Substitutions in a minibinder against elongation factor Ts

The target is bacterial elongation factor Ts: MAIDQEKIKTLREMTSAGILDCKKILEETNGDLEKAASLLRERGIVKAVKKMDREASEGAIVSYVHHNGKIGVLVQLNCETDFVARNEKFLELGRSIAMHIAATNPQFVKAEDVDPTVVEKEKEVQRAALIEEGKPADKVDKILEGKIKKFVSDICLLDQPFVKEPEKTVGDIIKASIATLGENIAVGRFVRYALK

The starting binder is: GDFDFDIDDYDEEDLEDLIDEVAKAINEDDDEEERRRLIRKLQRIFRQYPNRENYNLFLDAFIDHNIDYRIFREVHNEIWDILEEAQFRRRQ

Nothing here is measured, and every structure and effect on binding is a model's prediction.

On this prediction, Leu59Met/Glu84Asp would make binding much weaker than in the starting binder, which serves as the template until a design improves on it. Leu59, in the binder's third helix, rests against target Met99 and Val163, while Glu84, in the fourth, lies near the like-charged target Glu167. The variant has no reliable placement, so neither substitution can be singled out.

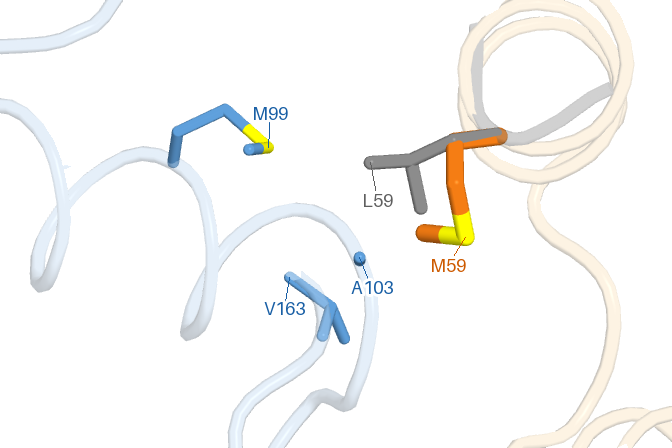
Leu59Met beside target Met99, Ala103 and Val163, with the old side chain gray, the new orange and target residues blue. The close-ups each come from a single predicted structure, whose polar contacts are dashed; some don't hold up in repeat predictions, and the text doesn't count them.

With Leu59Phe/Glu84Arg in place, predicted binding falls sharply. Arginine could in principle attract target Glu167, but the model finds no convincing complex. A rigid phenyl ring may fit poorly where leucine meets target Met99 and Val163.

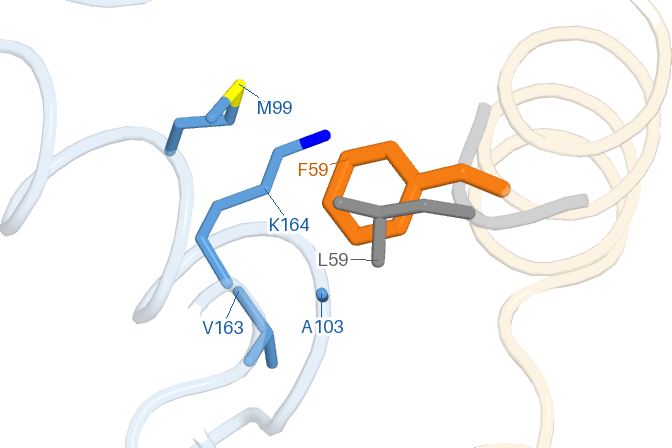
Leu59Phe with target Met99, Val163 and Lys164.

Following Asp60Met/Asn66Gln, the binder is expected to hold the target more tightly. Met60 gives up a hydrogen bond to target His67 and only grazes the surface. In the binder's loop, Gln66 still leans on target Ile71 but exchanges a hydrogen bond with Arg192 for one to the backbone of Leu195, perhaps through its longer reach. Binder Trp80 also gains contact with target Glu165. This design becomes the template.

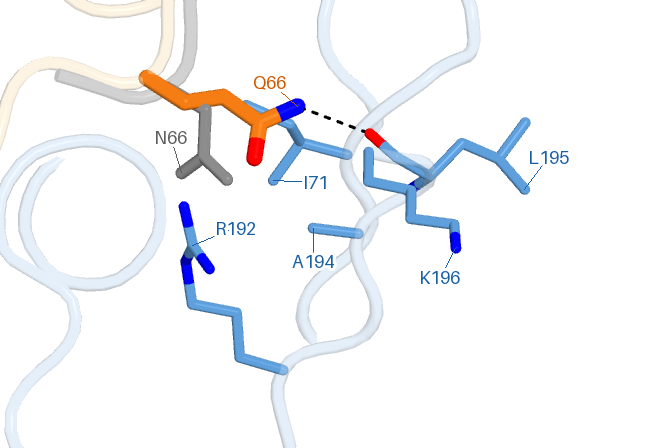
Asn66Gln among target Ile71, Arg192 and Leu195.

The model suggests that Met60Ala/Ile63Val would weaken binding. Ala60 retains only a glancing contact with target His66, and Trp80 loses target Glu165. Val63, in the third helix, meets target His66 and Ala103 as isoleucine does, though the smaller side chains may fill the space less well.

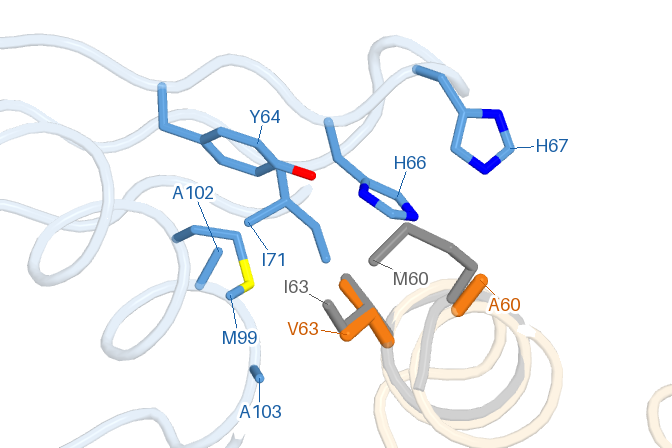
Ile63Val and Met60Ala near target His66, His67 and Ala103.

With Ile63Gln/Phe72Ser, computed binding drops steeply. In the template, Ile63 lies against target His66 and Ala103, and Phe72, in the fourth helix, covers target Val163. Making both polar probably removes important hydrophobic packing, and no dependable binding arrangement emerges.

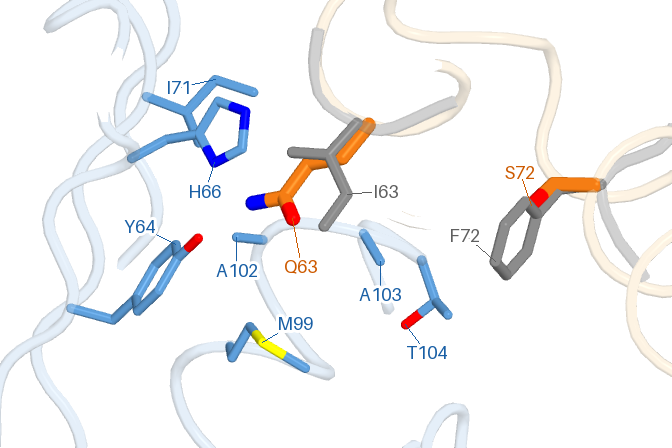
Ile63Gln and Phe72Ser, overlaid on the template's pose, near target His66, Met99 and Ala103.

Following Met60Val/Gln66Ile, the binder is predicted to bind far less tightly. Isoleucine cannot make the side-chain hydrogen bond from Gln66 to target Leu195, and valine suits a helix less well than methionine. Either could matter, as the model cannot place this variant with confidence.

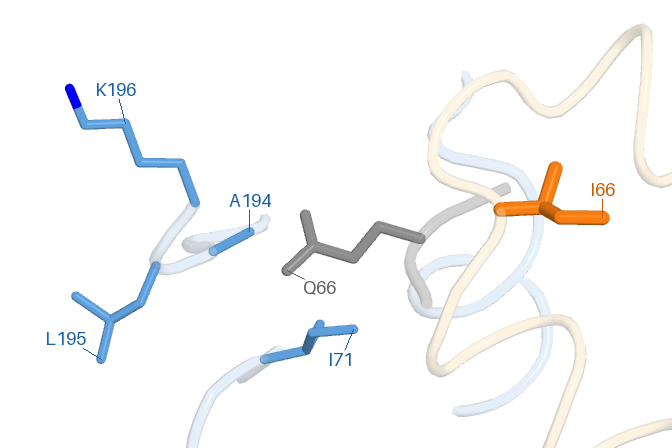
Gln66Ile, overlaid on the template's pose, beside target Ile71 and Leu195.

On this prediction, Arg52Tyr/Asp64Pro would greatly weaken binding. Arg52 only brushes target Lys164, whereas Asp64 hydrogen-bonds to target His66 and His67. Proline cannot replace those bonds and may distort the third helix, a plausible reason why no credible complex forms.

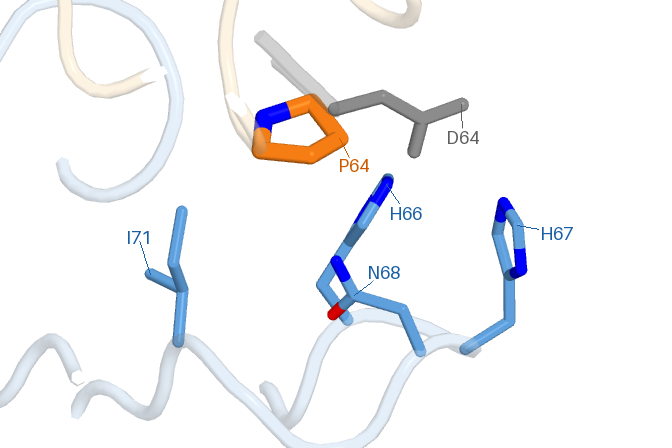
Asp64Pro beside target His66, His67 and Asn68.

With Leu59Gln/Asn77Phe in place, modelled binding falls a long way. Gln59 replaces packing against target Met99 and Val163 with a hydrogen bond to the Val163 backbone. Phe77, in the fourth helix, settles on target Pro161 and Pro166, while Trp80 loses target Glu165. The new contacts may not repay the cost of putting a polar group on a hydrophobic patch.

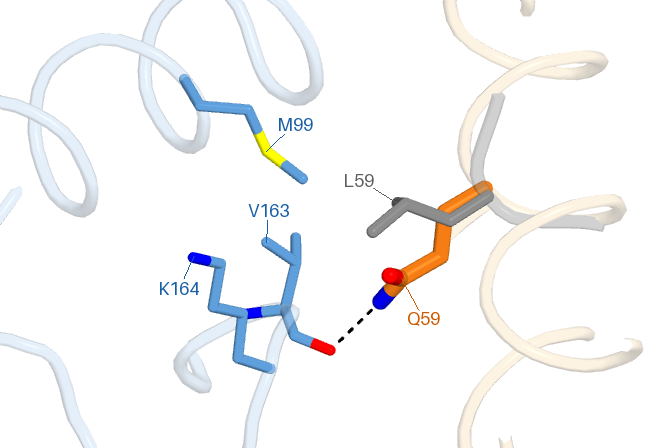
Leu59Gln with target Met99, Val163 and Lys164.

After Asp64Asn/Tyr69Phe, the binder is expected to bind less tightly. Phe69, in the fourth helix, keeps tyrosine's contacts with target Thr104, Asp154 and Gln160. The neutral Asn64 bonds to target His66 but no longer to His67, and Trp80 loses target Glu165. This hints that the carboxylate matters, although the missing tyrosine hydroxyl could also contribute.

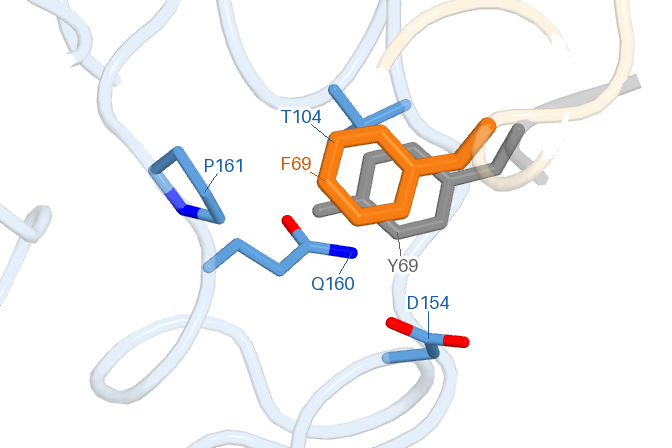
Tyr69Phe against target Thr104, Asp154 and Gln160.

By the model's account, Arg73Lys/Asn77Ile would make binding stronger. Lys73, in the fourth helix, preserves the salt bridge to target Asp154 and the contact with Pro161, without arginine's close approach to the positive Lys150. Ile77 lightly touches target Pro161 and Pro166. Reduced repulsion and added nonpolar surface may together outweigh the loss of a hydrogen bond from binder His76 to the target's Val163 backbone. The pair is carried into the template.

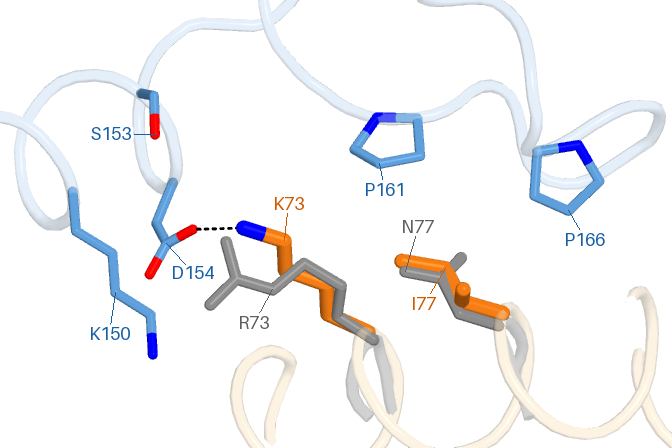
Arg73Lys and Asn77Ile near target Lys150, Asp154, Pro161 and Pro166.

With Asp64Glu/Tyr69Ala, predicted binding declines sharply. Glu64 keeps the charge and touches target His66 but loses both histidine hydrogen bonds, suggesting that length matters here. Ala69 reaches only target Thr104, giving up Asp154 and Gln160. Firmer contact between binder Met60 and target His66 apparently cannot compensate.

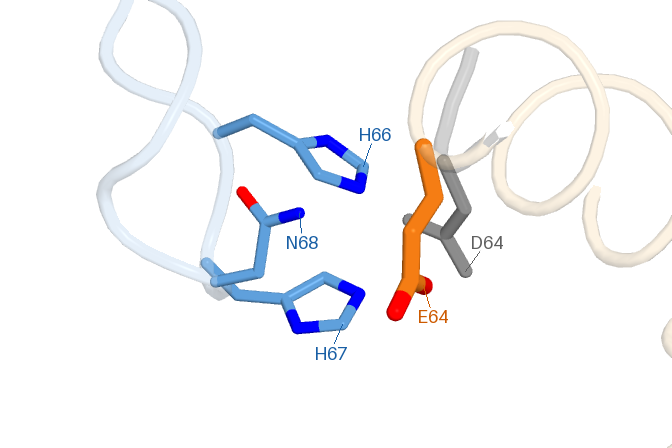
Asp64Glu beside target His66, His67 and Asn68.

Following Asn51Thr/His65Tyr, the binder is expected to bind about as tightly as the template. Neither position, one in a loop and one in the third helix, engages the target consistently before or after. Elsewhere, Arg52 gains a hydrogen bond to the backbone of target Lys164 and Trp80 loses its packing on target Glu167. The template is retained.

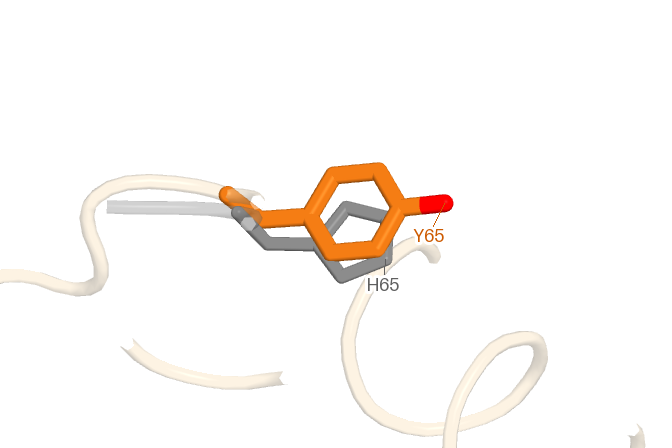
His65Tyr, with no target residue near enough to be drawn.

On this prediction, Ile63Ser/Tyr69Arg would leave binding far weaker. Serine offers little surface to target His66 and Ala103. Arginine might pair with target Asp154, but it lacks the ring that spans Thr104, Asp154 and Gln160. Disturbing both patches probably explains why the binder finds no settled position.

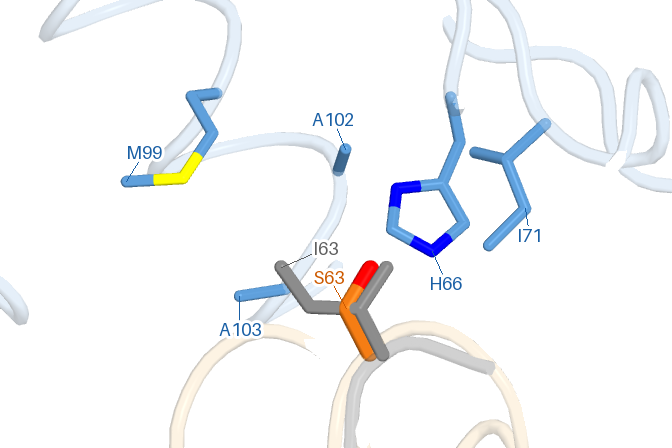
Ile63Ser, overlaid on the template's pose, near target His66 and Ala103.

With Met60Asp/Asp81Ala in place, computed binding stays roughly level, and the template stands. Asp60 recovers its hydrogen bond to target His67, Trp80 loses one to target Glu167, and position 81, in the fourth helix, makes no lasting contact either way. Since methionine seems dispensable, Gln66 is the likelier source of the earlier Asp60Met/Asn66Gln gain.

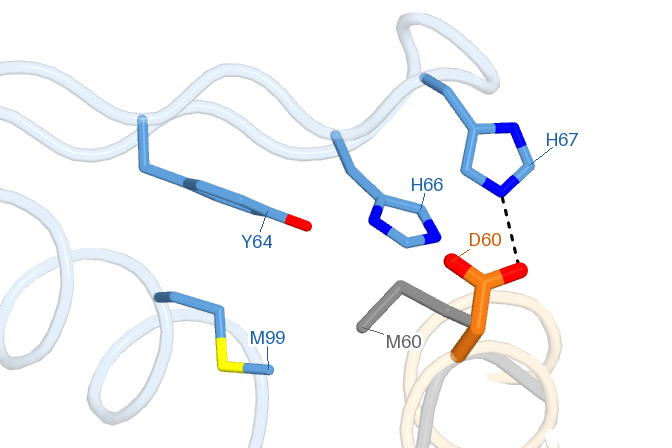
Met60Asp near target Tyr64, His66 and His67.

Following Leu59Ile/His76Tyr, the binder is predicted to bind more tightly. Tyr76, in the fourth helix, keeps histidine's packing on target Pro161, Val163 and Pro166 and adds a hydrogen bond to the Pro161 backbone. Ile59 only skims target Val163, and Phe72 loses its contact with that residue. The added bond makes tyrosine the more probable contributor, though it is not tested alone. Both substitutions are kept.

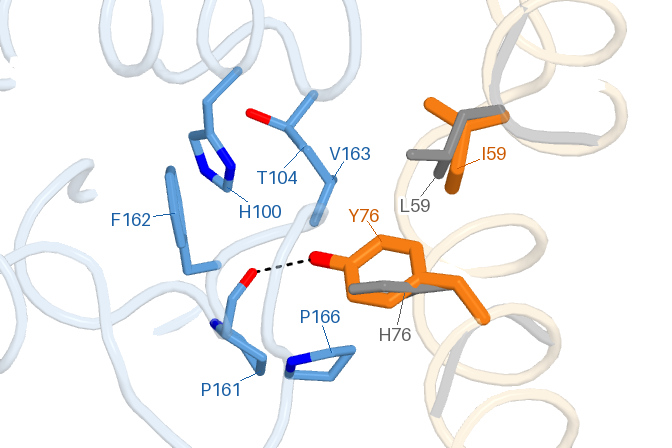
His76Tyr and Leu59Ile near target Pro161, Val163 and Pro166.

The best design overall thus carries Leu59Ile/Asp60Met/Asn66Gln/Arg73Lys/His76Tyr/Asn77Ile. Its interface is modelled with confidence, and its predicted binding is far stronger than that of the starting binder.

Its sequence is: GDFDFDIDDYDEEDLEDLIDEVAKAINEDDDEEERRRLIRKLQRIFRQYPNRENYNLFIMAFIDHQIDYRIFKEVYIEIWDILEEAQFRRRQ

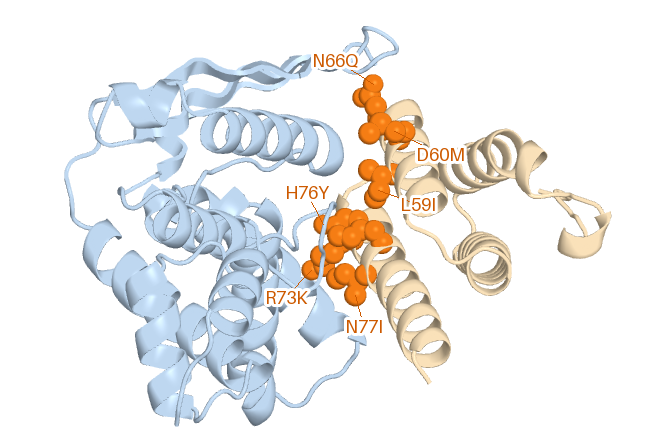
The final complex, with the target pale blue, the binder pale orange and side chains that differ from the start as orange spheres.

Because every design changes two residues, preferences at single positions remain inferences. Along the target loop from Gln160 to Glu167, the predictions favor aromatic and nonpolar side chains: binder Tyr76, Ile77 and Trp80 cover the prolines, and Tyr55 and Tyr76 hydrogen-bond to the backbone. They also favor hydrophobic Ile63 and Phe72 against target Ala103, a tyrosine at 69 across target Thr104, Asp154 and Gln160, and isoleucine or leucine at 59. The preferred polar contacts are a short carboxylate at 64 for target His66 and His67, glutamine at 66 for the target's Leu195 backbone, and lysine at 73 to reach target Asp154 while avoiding Lys150.

Binder positions 51, 65 and 81 appear tolerant, and 60 accepts methionine or aspartate. The predictions argue against shrinking 63, 69 or 72, placing polar residues at 59, 63 or 72, exchanging Asp64 even for a close relative, and removing the amide at 66.